The target is a putative arsenate reductase from Pseudomonadota.

Target sequence: MRNVLFLCTHNSARSVLAEAVMNAECEDRFDAFSAGSSPSGAVHPLALETLREAGYSTTGLQPKSWVTFAERDAPDMHFVITVCDNAAGESCPVWPGTPARGHWGIADPSRVEGTEEEQRAAFRAALSHIEARILAFRSLPVENMTKSALKHAMETIGTMEGASPIAANPDWD

Starting minibinder sequence: SKELRKRLKRRALDRALAIYQFLTFKIKATAEALERAAGGDGRLKQRIRDTAERLSNILPMIQVKVVQAIYKYYNSQ

All structures and effects on binding described here are computed predictions, not measurements.

The first trial puts aspartate in place of Leu17 and arginine in place of Tyr71 in the starting binder. The predicted result is a large loss of binding relative to the parent, meaning the best design so far, and only replacements that improve on the parent are kept. Leu17, on the binder's first helix, lies against the target's Ser139 and Leu140. Tyr71, on the second, hydrogen-bonds to the target's Ser128 and Glu131 and covers Ala132 and Leu135. The variant cannot be placed reliably, and either new charge could be responsible.

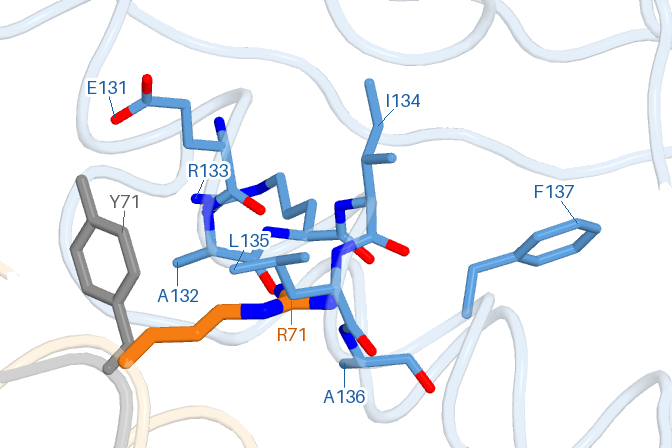
Arginine (orange) in place of Tyr71 (gray), laid onto the parent's pose, with target residues including Glu131, Ala132 and Leu135 in blue. The close-ups each come from a single predicted structure, whose polar contacts are dashed; the text follows the consensus of the predictions, so the two can differ.

Glutamine in place of Val67 yields a binder predicted to grip the target far less firmly than the parent. Val67, on the second helix, rests against the target's Leu135 and Ala136. No dependable pose emerges for the variant, but a polar amide probably suits this nonpolar patch poorly, since it would shed water without finding hydrogen-bond partners.

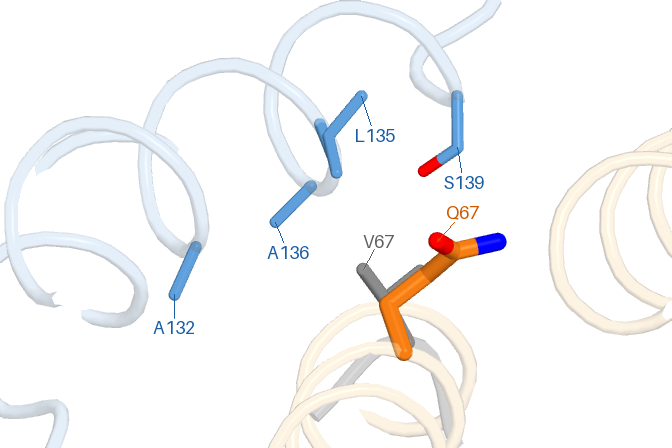
Glutamine in place of Val67, with the target's Ala132, Leu135, Ala136 and Ser139.

With valine in place of Tyr20 and glutamine in place of Asn57, the binder is, by the model's reckoning, weaker than the parent. Tyr20 on the first helix meets the target's Leu140 and Pro141, while Asn57 on the second meets its His152. Valine may be too short, or glutamine too long, but the variant's position is uncertain and the effects cannot be separated.

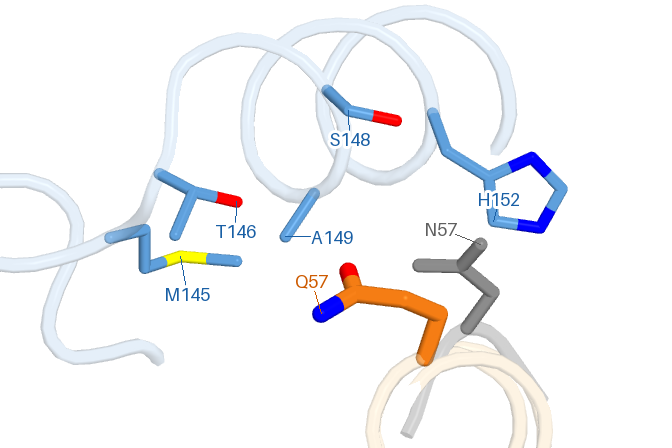
Glutamine in place of Asn57, laid onto the parent's pose, with the target's Ala149 and His152.

When aspartate in place of Leu17 is introduced alone, predicted affinity falls below the parent's. The variant has no trustworthy pose, though losing leucine's contact with the target's Ser139 and Leu140 plausibly matters in this parent. The fall is smaller than in the first trial, which suggests that Arg71 adds harm of its own there.

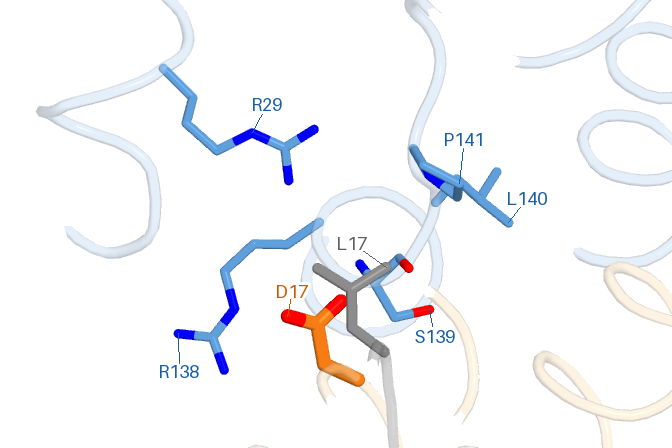
Aspartate in place of Leu17, with the target's Arg138, Ser139 and Leu140.

Binding is next examined for lysine in place of Gln63 with threonine in place of Val67, and the computed result is a large loss relative to the parent. Gln63, on the second helix, hydrogen-bonds to the backbone of the target's Ser139 and touches Leu140. Lysine may lose that bond, and threonine brings a hydroxyl to a nonpolar patch. Without a settled pose, both explanations remain inferences.

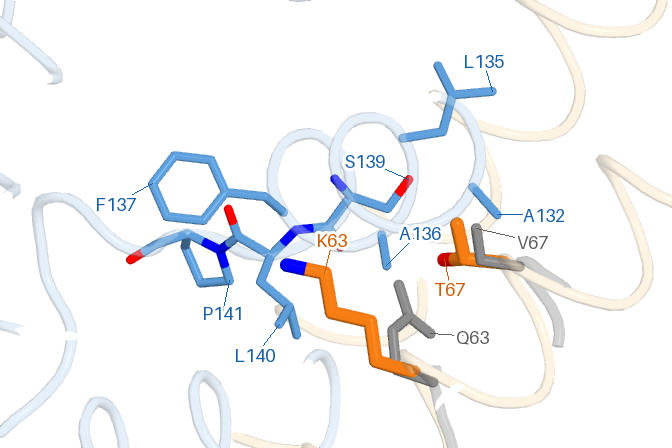
Threonine in place of Val67 and lysine in place of Gln63, laid onto the parent's pose, with the target's Leu135, Ala136, Ser139 and Leu140.

Leucine in place of Val67 gives a binder expected to hold the target less firmly than the parent. The side chain facing the target's Leu135 and Ala136 stays nonpolar, yet the variant finds no clear binding position. Shape probably matters here as well as hydrophobicity, since valine branches next to the backbone and leucine one carbon farther out.

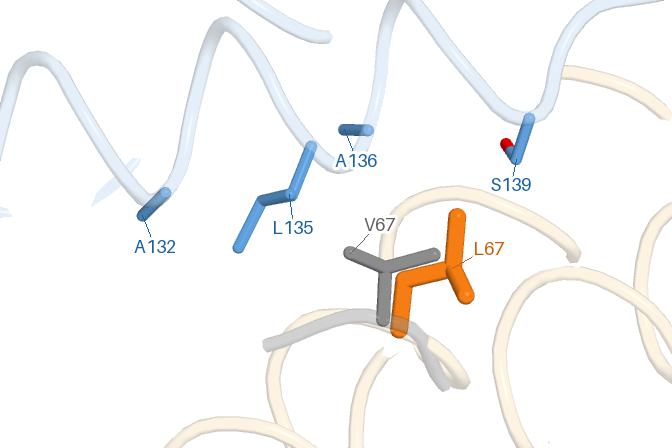
Leucine in place of Val67, with the target's Ala132, Leu135 and Ala136.

The variant with phenylalanine in place of Pro60 is modelled as a far stronger binder than the parent, and it becomes the new parent. Proline touches only the target's Ala153, whereas the ring reaches Ala136, Leu140, Ala153, Thr156 and Ile157. It appears to fill a largely nonpolar pocket, and removing proline may also steady the second helix. The gain comes despite some lost contacts, including the salt bridge from binder Asp14 to target Arg138.

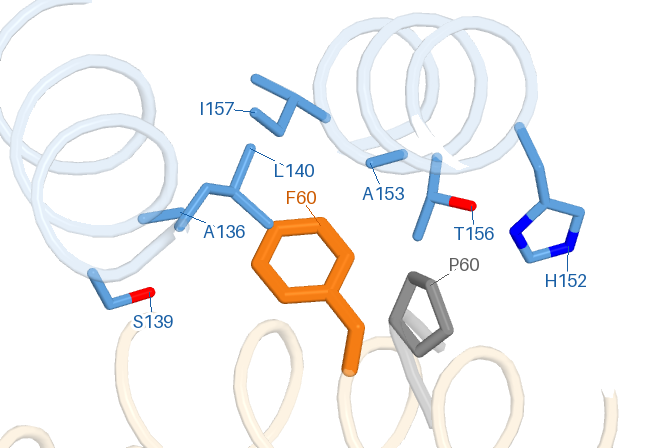
Phenylalanine in place of Pro60, with the target's Ala136, Leu140, Ala153, Thr156 and Ile157.

With serine in place of Lys28 and tryptophan in place of the binder's Glu53, predicted affinity drops far below the parent's. Lys28, on the first helix, only grazes the target's Asn144, while Glu53, on the second, hydrogen-bonds to the target's Thr146 and lies against Ala149. A bulky indole may not fit there, but the variant's placement is unresolved and serine could contribute too.

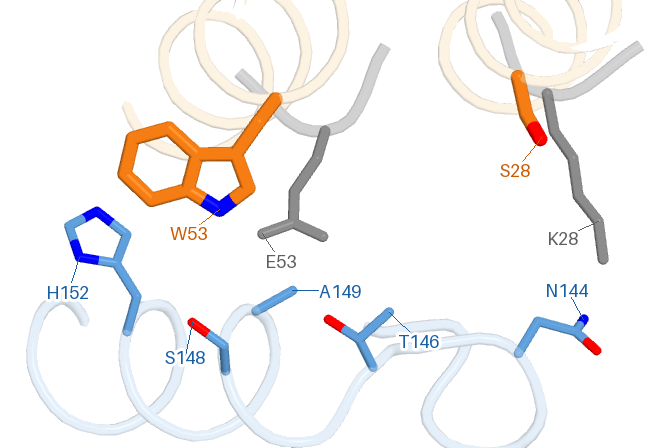
Tryptophan in place of binder Glu53 and serine in place of Lys28, with the target's Asn144, Thr146 and Ala149.

For aspartate in place of Leu17 together with isoleucine in place of Val67, the predicted result is a gain in binding over the parent, and both are carried forward. In the parent, Val67 reaches only the target's Ala132. Isoleucine adds Leu135 and Ala136 while keeping valine's branching near the backbone. Asp17 hydrogen-bonds to the target's Ser139, which leucine merely touches, and the binder's Gln21 and Gln63 also gain hydrogen bonds to that residue. Aspartate's earlier loss makes isoleucine the tempting explanation, but the parent has changed since then, so neither can be credited alone.

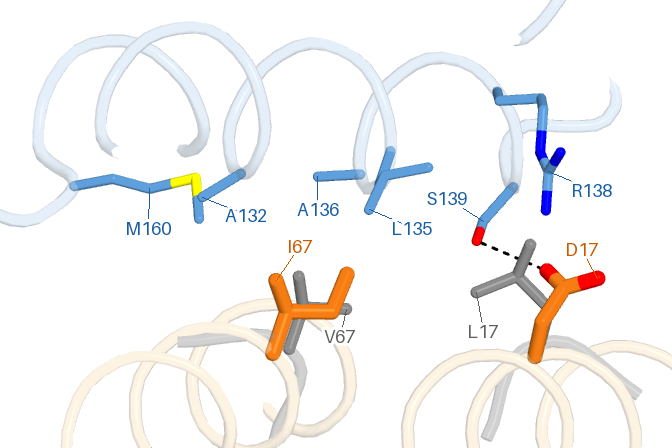
Isoleucine in place of Val67 and aspartate in place of Leu17, with the target's Ala132, Leu135, Ala136 and Ser139.

Glutamate in place of Asp14 and leucine in place of Phe60 yield a binder predicted to grip less firmly than the parent. Leucine still meets the target's Leu140, Ala153 and Thr156 but misses Ala136 and Ile157. On the first helix, Asp14 only brushes the target's Arg138, and glutamate makes no lasting contact. An underfilled pocket seems the likelier cause, although the trial does not isolate it.

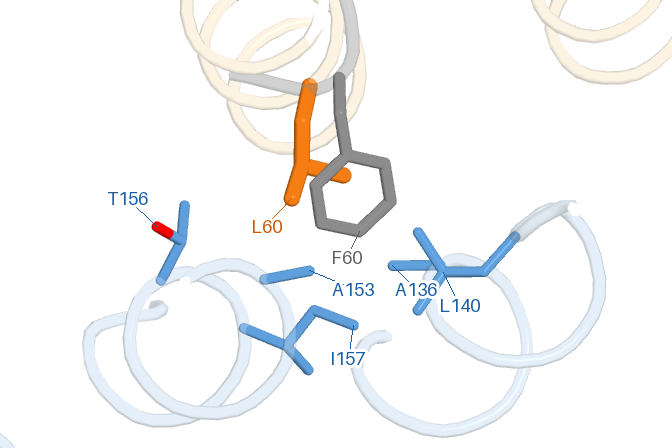
Leucine in place of Phe60, with the target's Ala136, Leu140, Ala153, Thr156 and Ile157.

By the model's reckoning, isoleucine in place of Thr24 with leucine in place of Gln68 makes a weaker binder than the parent. At position 24, on the first helix, either side chain scarcely reaches the target's Pro141. On the second helix, Leu68 keeps glutamine's contact with the target's Met160 but cannot hydrogen-bond to the backbone of Glu161. The bond from binder Asn75 to target Ser128 also disappears, so the variant may be giving up polar contacts with nothing in return.

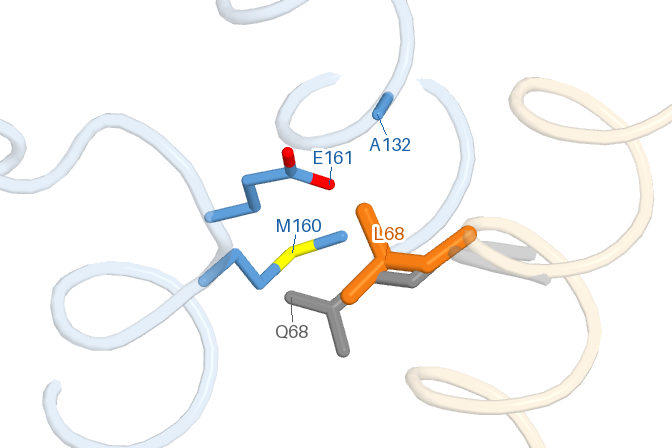
Leucine in place of Gln68, with the target's Ala132, Met160 and Glu161.

With glutamine in place of Lys9 and glutamate in place of Phe60, computed affinity falls steeply from the parent's. Lys9, on the first helix, has only marginal contact with the target's Glu131, whereas Phe60 occupies the nonpolar pocket. No reliable complex is predicted, but trading the ring for a charge that is costly to bury is a likely cause.

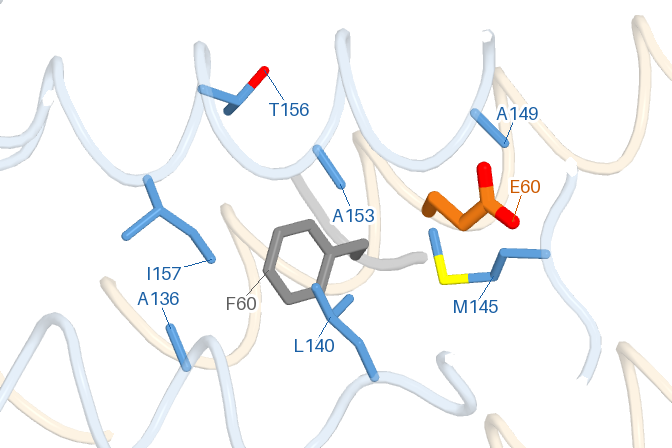
Glutamate in place of Phe60, with the target's Ala136, Leu140, Ala153 and Ile157.

Binding is then examined for arginine in place of both Gln68 and Tyr71, and the prediction is a large loss relative to the parent. The original residues engage the target's Met160 and Glu161 and its helix from Ser128 to Leu135. The variant's pose is uncertain, but nearby target glutamates apparently do not make up for placing long, charged side chains here. As in the first trial, Arg71 is not tested alone.

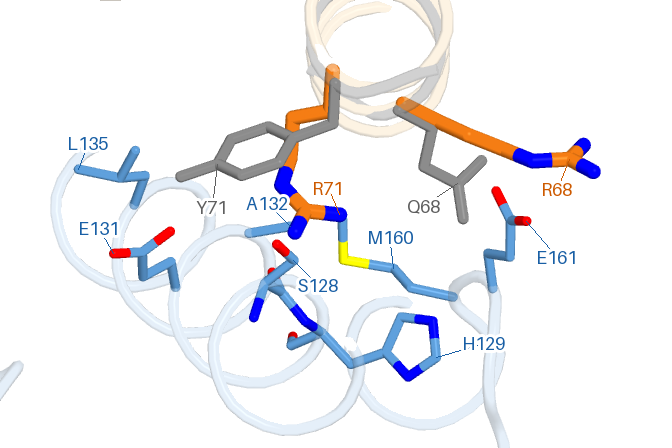
Arginine in place of Tyr71 and Gln68, laid onto the parent's pose, with the target's Ser128, Glu131, Met160 and Glu161.

Histidine in place of Tyr71 yields a binder expected to grip about as firmly as the parent, so it is not kept. The smaller ring hydrogen-bonds to the target's Ser128 and its backbone and still touches Glu131 and Ala132, but loses Leu135. Elsewhere, the binder's Asp14 and Asp17 gain salt bridges to target Arg138, while Gln68 loses its bond to target Glu161. These shifts seem to balance, suggesting that tyrosine itself is not essential.

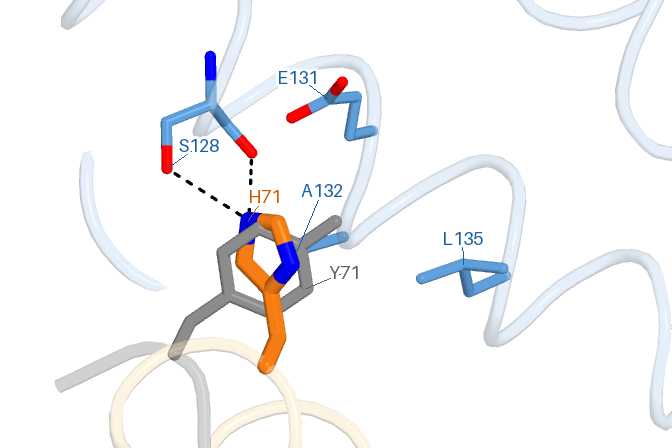
Histidine in place of Tyr71, with the target's Ser128, Glu131, Ala132 and Leu135.

The variant with isoleucine in place of Leu13 and threonine in place of Asn75 is modelled as about as good a binder as the parent, which stays. On the first helix, isoleucine preserves leucine's contact with the target's Leu135. Near the end of the second, threonine loses asparagine's hydrogen bond to the target's Ser128, so that bond probably contributes little.

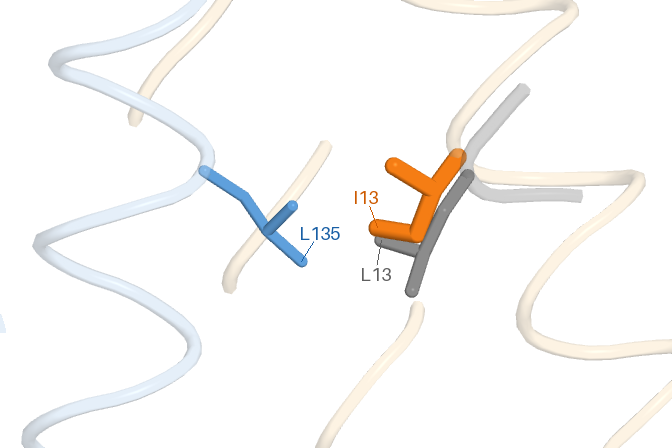
Isoleucine in place of Leu13, with the target's Leu135.

With phenylalanine in place of Thr24 and valine in place of Tyr71, predicted affinity rises above the parent's, and both are kept. Where threonine hardly reaches the target's Pro141, phenylalanine spreads over the loop residues Pro141, Asn144 and Met145. Valine gives up tyrosine's hydrogen bonds and touches only the target's Ala132. Salt bridges also form from binder Lys9 to target Glu131, and from binder Asp14 and Asp17 to target Arg138. The new contacts plausibly outweigh those lost, though each replacement's share is unknown.

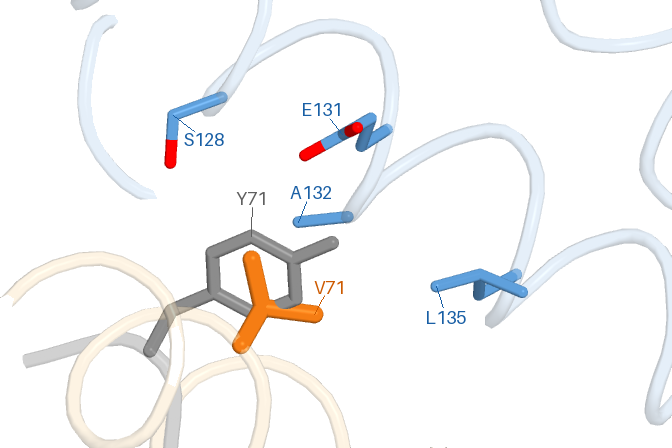
Valine in place of Tyr71, with the target's Ser128, Glu131, Ala132 and Leu135.

For isoleucine in place of both Leu13 and the binder's Glu53, the computed result is binding on a par with the parent, and neither is adopted. Ile13 again keeps contact with the target's Leu135. Ile53 loses glutamate's hydrogen bonds to the target's Thr146 and Ser148 and its contact with Ala149. These seem dispensable, so their loss alone is unlikely to explain the earlier result with tryptophan.

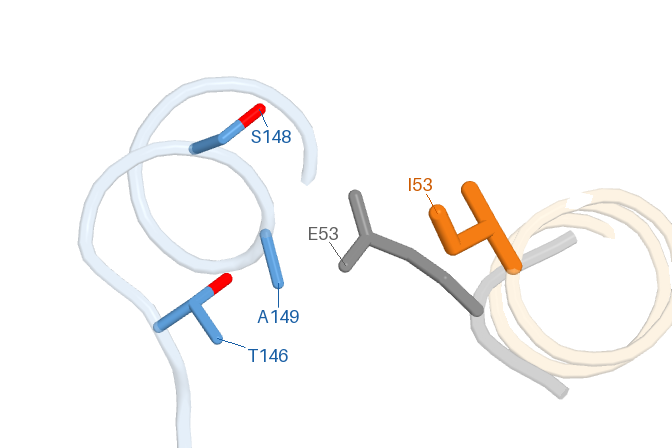
Isoleucine in place of binder Glu53, with the target's Thr146, Ser148 and Ala149.

Methionine in place of Phe24 and serine in place of Ile67 give a binder predicted to hold the target far less firmly than the parent. The variant cannot be positioned with confidence. Flexible methionine may cover the target's Pro141 loop less well than a flat ring, and small, polar serine would probably leave the target's Ala132, Leu135 and Ala136 uncovered.

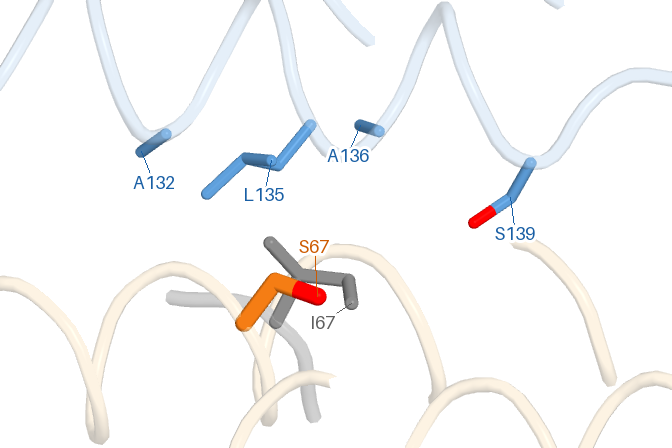
Serine in place of Ile67, with the target's Ala132, Leu135, Ala136 and Ser139.

The best design overall carries the replacements Asp17, Phe24, Phe60, Ile67 and Val71. It is predicted to bind far more strongly than the start, and its interface is modelled with confidence.

Final sequence: SKELRKRLKRRALDRADAIYQFLFFKIKATAEALERAAGGDGRLKQRIRDTAERLSNILFMIQVKVIQAIVKYYNSQ

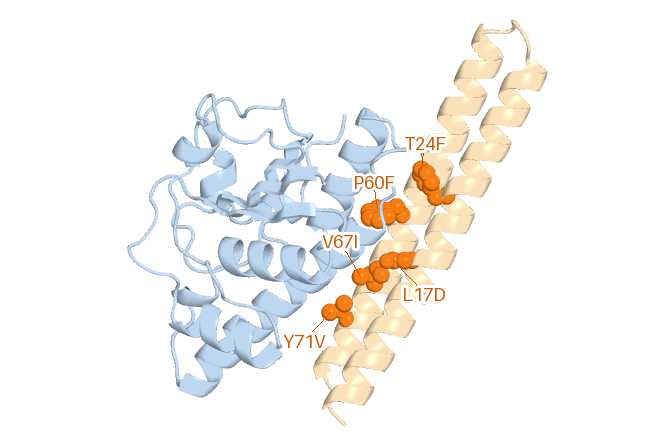
The whole final complex, with the target in pale blue, the binder in pale orange and side chains that differ from the start as orange spheres.

The predictions favor a binder with well-fitted nonpolar side chains on its second helix. The clearest case is phenylalanine at position 60, in the pocket formed by the target's Ala136, Leu140, Ala153, Thr156 and Ile157. Position 67 favors a nonpolar residue branched near the backbone, with isoleucine covering the target's Ala132, Leu135 and Ala136. On the first helix, phenylalanine at 24 extends the interface over the target's Pro141 loop. The support for both Ile67 and Phe24 comes from paired replacements.

Around this core, the favored design offers Asp14 and Asp17 to the target's Arg138, Gln21 and Gln63 to its Ser139, and Lys9 and Lys72 to its Glu131 and Glu161. Binder positions 13, 53 and 75 tolerate some change, and 71 accepts histidine or, alongside Phe24, valine. The predictions argue against polar residues or leucine at 67 and, with the caution due to paired trials, against a smaller or charged residue at 60, arginine at 71 and tryptophan at 53.